A minibinder on the helical face of a Bacteroidota four-helix bundle protein

The binder covers a largely helical surface of its target, a four-helix bundle protein from Bacteroidota. Aromatic and aliphatic side chains form a hydrophobic patch there, bordered by lysines and arginines. Every structure and binding outcome described here is computed rather than measured.

Target sequence: MKNQIINRTKVFALNCWKFCFKIPKSREYNAYVNQLIRSSSSVGANYRASQRAKSTADFINILKIVEEEIDESIYWLEIFEEILPEYKEEVEILKKEASELLAIMVSSINTTKRNQLKQKVK

Starting minibinder, 92 residues: MTDLEREKQLWDEMGDESMAFVRNFDEVIAIGEEVLDQLEAEGIDPDTPEGEEKADRLLEQRLRERLPDLSELVVEHMVVFMRNMRRHFPRR

The binder's first helix lies against target Lys10, Leu14 and Trp17, its second follows the target from Asn34 to Arg52, and its fourth helix and the loop beyond gather around target Phe21. Each candidate is made from the best design so far and compared with it.

1. Swapping asparagine 84 to isoleucine gives a candidate that one would expect to bind far more tightly than the start. Both side chains rest against target Phe21 from the fourth helix, but isoleucine probably offers the ring a better hydrophobic partner than a polar amide does. Binder His88 also gains a hydrogen bond to that target residue's backbone. Ile84 is carried forward.

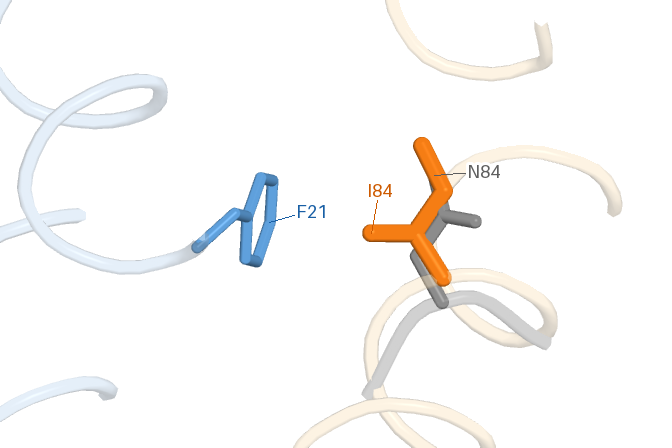
Asparagine 84 to isoleucine beside target Phe21, with the old side chain gray, the new one orange and the target's residues blue. Dashes in these pictures mark polar contacts in a single prediction; the discussion ignores those that don't recur across predictions.

2. With proline 90 changed to methionine, predicted binding is greatly diminished. This loop position only grazes the target before and after, yet binder Met85 loses contact with target Phe21, and binder Arg91 approaches the like charge of target Lys25. Proline's rigidity may keep its neighbours in place, and it stays.

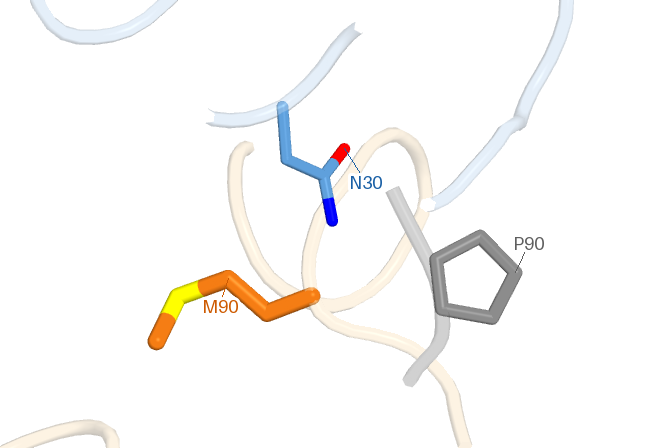
Proline 90 to methionine near target Asn30, with the old binder superimposed on the new pose.

3. Glutamate 7 to lysine, together with aspartate 12 to proline, is predicted to be strongly unfavorable. In the first helix, Glu7 lies against target Trp17 and Asp12 forms a salt bridge with target Lys10. The candidate has no reliably modelled pose and is dropped. The missing salt bridge, a helix-breaking proline or added positive charge could each contribute.

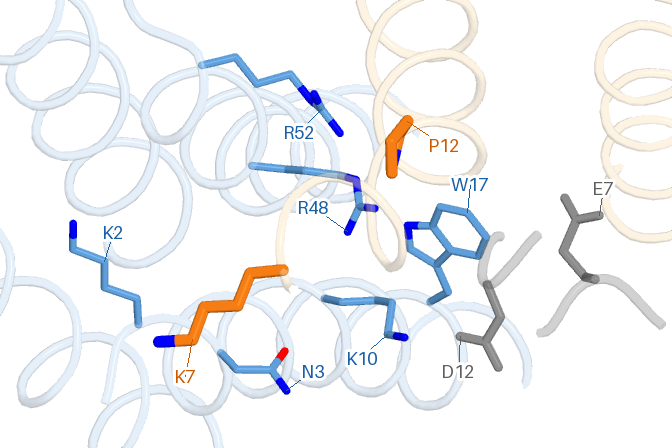
Glutamate 7 to lysine and aspartate 12 to proline, overlaid on the earlier pose near target Lys10 and Trp17.

4. Aspartate 26 to alanine is classed as sharply lowering predicted affinity. Asp26, in the second helix, makes no steady contact with the target, and the candidate's placement is uncertain, so contacts do not explain the loss. The aspartate is retained.

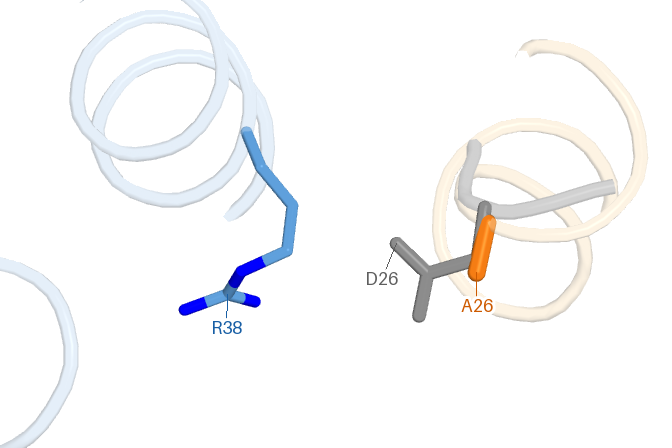
Aspartate 26 to alanine, shown with target Arg38.

5. After swapping lysine 8 to arginine and phenylalanine 25 to serine, the modelled interaction loses much of its strength. Lys8 touches target Leu14, while Phe25 in the second helix covers target Asn34, Ile37 and Arg38. Removing that ring seems the likelier cause, but no dependable pose emerges and the swaps are not separated. Neither is kept.

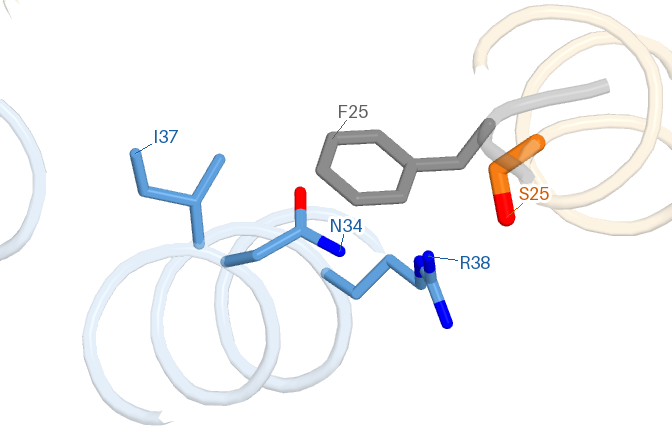
Phenylalanine 25 to serine beside target Asn34, Ile37 and Arg38.

6. One would expect phenylalanine 25 to glutamate, on its own, to make binding far weaker. Glutamate could in principle pair with target Arg38, but the candidate cannot be placed with confidence. The site appears to need a broad nonpolar surface over target Ile37, and Phe25 stays.

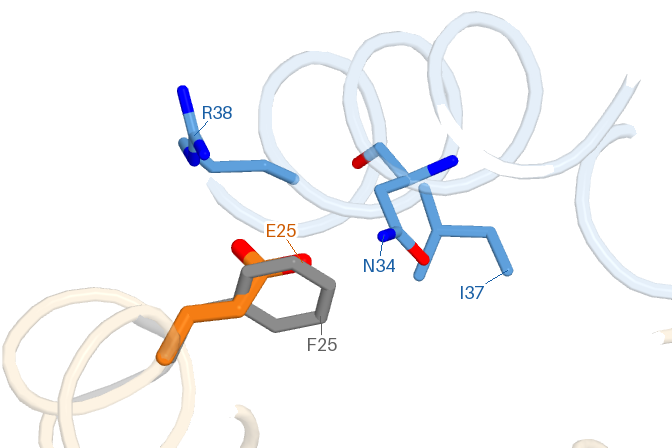
Phenylalanine 25 to glutamate, overlaid on the earlier pose with target Asn34, Ile37 and Arg38.

7. Changing phenylalanine 89 to asparagine leaves computed binding much diminished. From the loop after the fourth helix, Phe89 nestles against target Phe21, Asn30 and Val33. The new contacts are uncertain, but a small polar amide presumably cannot fill that space. The swap is discarded.

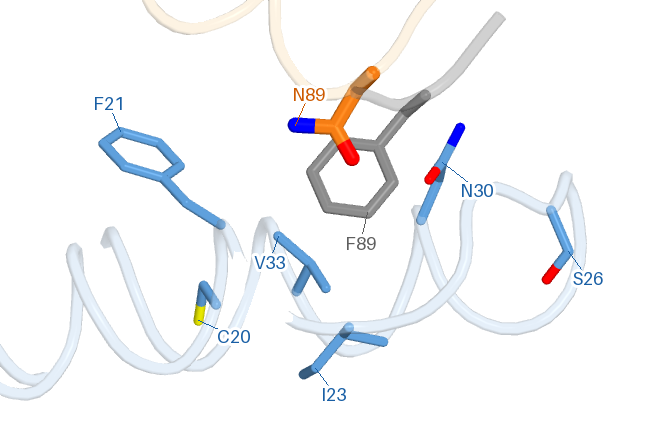
Phenylalanine 89 to asparagine among target Phe21, Ile23, Asn30 and Val33.

8. Aspartate 16 to glutamate is computed to be highly unfavorable. Asp16, in the second helix, forms salt bridges with target Arg48 and Arg52, whereas glutamate holds only Arg52. Since the charge is unchanged, the extra methylene probably spoils the geometry. A new contact between binder Leu4 and target Lys18 does not compensate, and Asp16 remains.

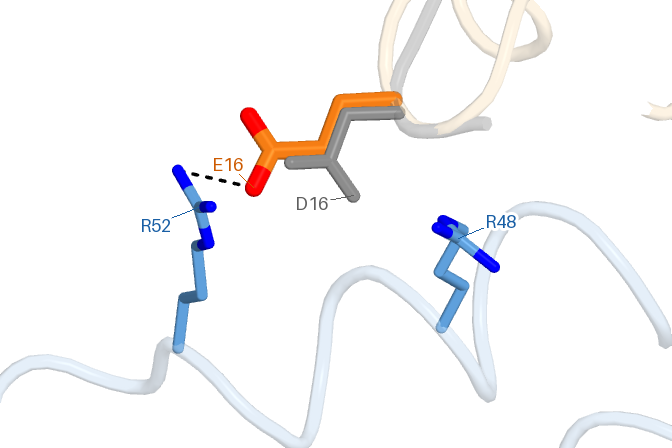
Aspartate 16 to glutamate beside target Arg48 and Arg52.

9. Phenylalanine 89 to histidine is rated as greatly lowering predicted affinity. No trustworthy pose shows whether the contacts with target Phe21, Asn30 and Val33 survive. Histidine, like asparagine, is smaller and more polar than phenylalanine, which suggests that a ring is insufficient without hydrophobic bulk. Phe89 is kept.

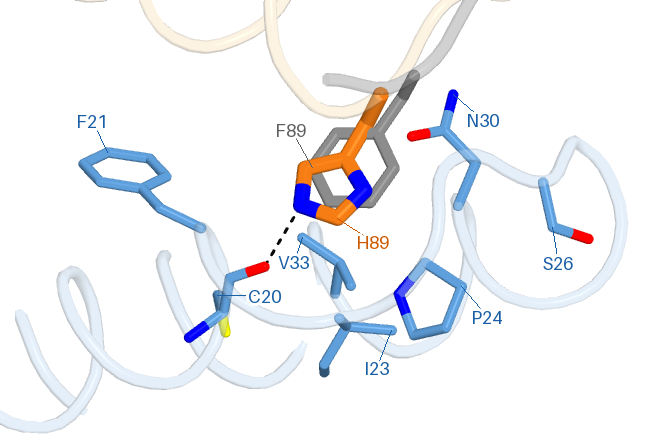
Phenylalanine 89 to histidine among target Phe21, Pro24, Asn30 and Val33.

10. With isoleucine 29 to methionine and histidine 88 to phenylalanine, the predicted interaction loses a great deal of strength. Ile29 in the second helix only brushes target Asn34, while His88 in the loop leans on target Phe21 and hydrogen-bonds to its backbone. A phenylalanine side chain cannot make that bond, but the pose is unresolved and either swap could be responsible. Both are dropped.

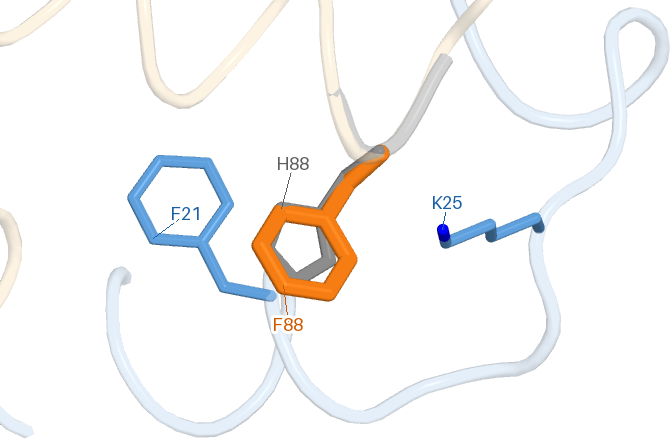
Histidine 88 to phenylalanine, overlaid on the earlier pose near target Phe21 and Lys25.

11. A candidate combining aspartate 26 to asparagine with arginine 91 to lysine would be expected to bind far more weakly. Asn26 skims target Arg38, and loop position 91 keeps its marginal contact with target Arg27. Elsewhere, binder His88 loses its hydrogen bond and binder Asp12 its packing against target Lys10. Both replacements of Asp26 remove a negative charge facing a basic surface, a possible common cause, although Lys91 may share the blame here. Neither swap is adopted.

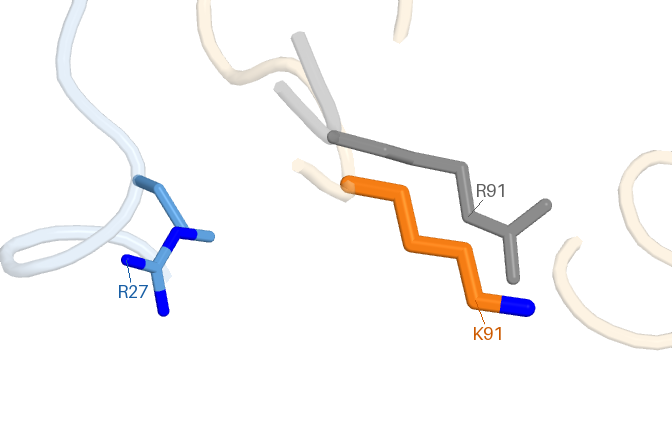
Arginine 91 to lysine beside target Arg27.

12. Glutamate 7 to aspartate with phenylalanine 21 to isoleucine leaves modelled binding severely diminished. Binder Glu7 and the binder's own Phe21, in the second helix, both touch target Trp17, and the ring also reaches target Ser41. The shorter replacements may fall short of these partners, though no reliable pose confirms it. The pair is set aside.

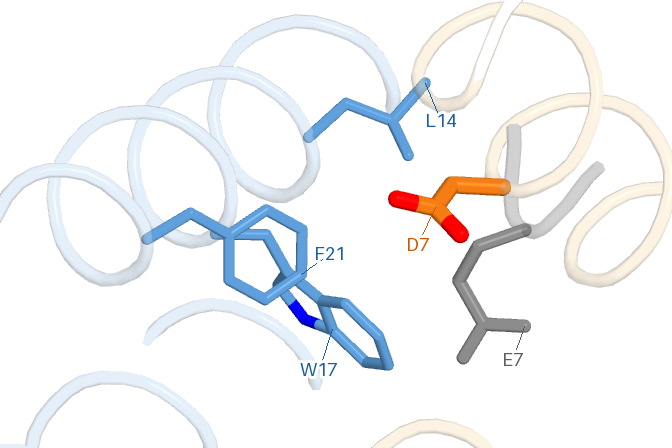
Glutamate 7 to aspartate near target Leu14, Trp17 and Phe21.

13. Histidine 88 to lysine is predicted to be very unfavorable. It removes the ring that contacts and hydrogen-bonds to target Phe21, and the candidate's position is left in doubt. A flexible cation may be poorly suited to the vicinity of target Lys22 and Lys25. The swap is not kept.

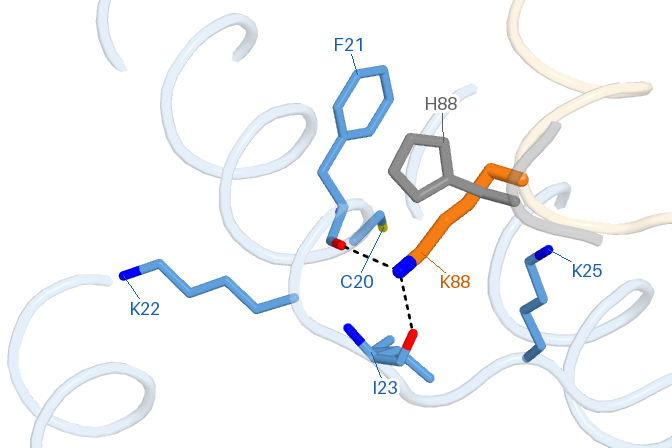
Histidine 88 to lysine near target Phe21, Lys22 and Lys25.

14. Lysine 8 to glutamate is classed as enhancing predicted affinity. This first-helix position keeps its contact with target Leu14 and adds packing and a salt bridge with target Lys18, so reversing the charge plausibly turns repulsion into attraction. Binder Trp11 gains a hydrogen bond to the backbone of target Lys10, while binder Glu7 and Asp12 lose some packing. Glu8 is carried forward with Ile84.

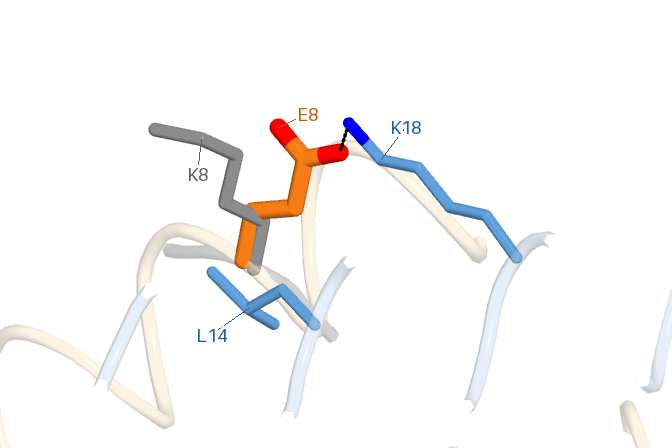
Lysine 8 to glutamate beside target Leu14 and Lys18.

15. On swapping binder phenylalanine 21 to leucine, the computed interaction loses much strength against the best design so far. The ring meets target Ser41, whereas leucine finds no lasting contact, suggesting that reach and shape matter as well as hydrophobicity. Binder Glu8 also switches from target Lys18 to Lys10, and binder Trp11 loses its hydrogen bond. The phenylalanine stays.

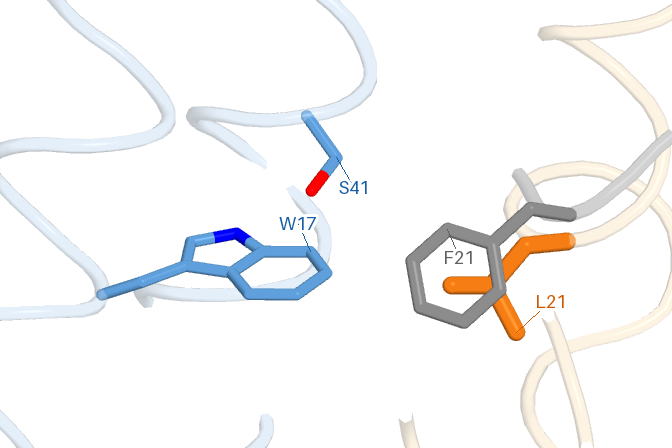
Binder phenylalanine 21 to leucine near target Trp17 and Ser41.

16. One would expect glutamate 7 to leucine, paired with histidine 88 to glycine, to tighten binding. Where Glu7 by now only grazes target Trp17, Leu7 sits against both target Trp17 and Phe21, a natural setting for a hydrocarbon side chain. Gly88 gives up histidine's packing and hydrogen bond. Target Arg48 exchanges its salt bridge with binder Asp16 for hydrogen bonds to binder Ser18 and the backbones of binder Trp11 and Gly15, and binder Glu8 stops packing against target Lys18. Leucine's burial or a more flexible loop could explain the gain, but neither swap is tested alone. Both are kept.

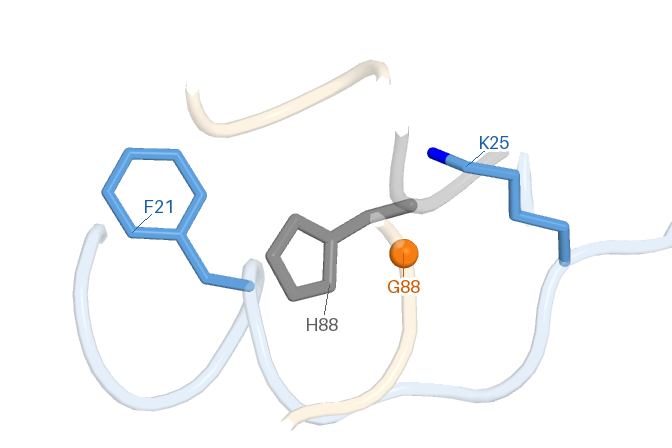
Histidine 88 to glycine near target Phe21 and Lys25.

The best design overall is candidate 16, which carries Leu7, Glu8, Ile84 and Gly88 and is predicted to bind far more tightly than the start.

Final sequence: MTDLERLEQLWDEMGDESMAFVRNFDEVIAIGEEVLDQLEAEGIDPDTPEGEEKADRLLEQRLRERLPDLSELVVEHMVVFMRIMRRGFPRR

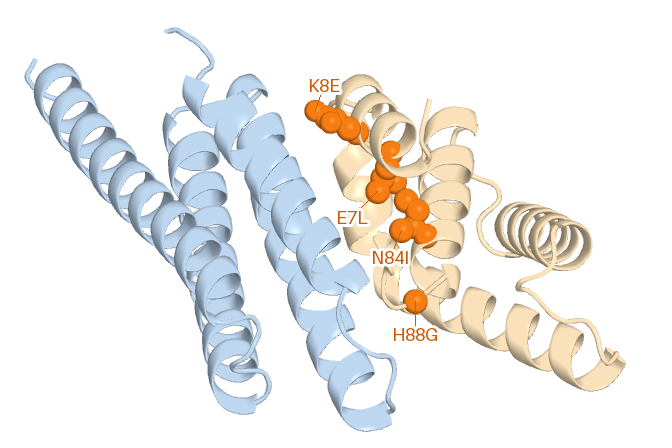
The whole final complex, with the target pale blue, the binder pale orange and the side chains that differ from the start as orange spheres.

Against this target, the predictions favor hydrophobic cover for its Trp17, Phe21 and Ile37, supplied by binder Leu4, Leu7, Trp11, Phe81, Ile84 and Met85. They prefer phenylalanine at binder positions 21, 25 and 89 to every replacement tried. Around this core they favor acids facing the target's basic rim: glutamate at binder position 8, Asp12 opposite target Lys10, and the short Asp16 opposite target Arg52. Binder Asp26 and Pro90 appear worth preserving despite little direct contact, and position 88 accepts glycine, at least alongside Leu7. The predictions disfavor shrinking the interface phenylalanines or making them polar, lengthening Asp16, and placing lysine at binder position 88, near the target's own positive charges.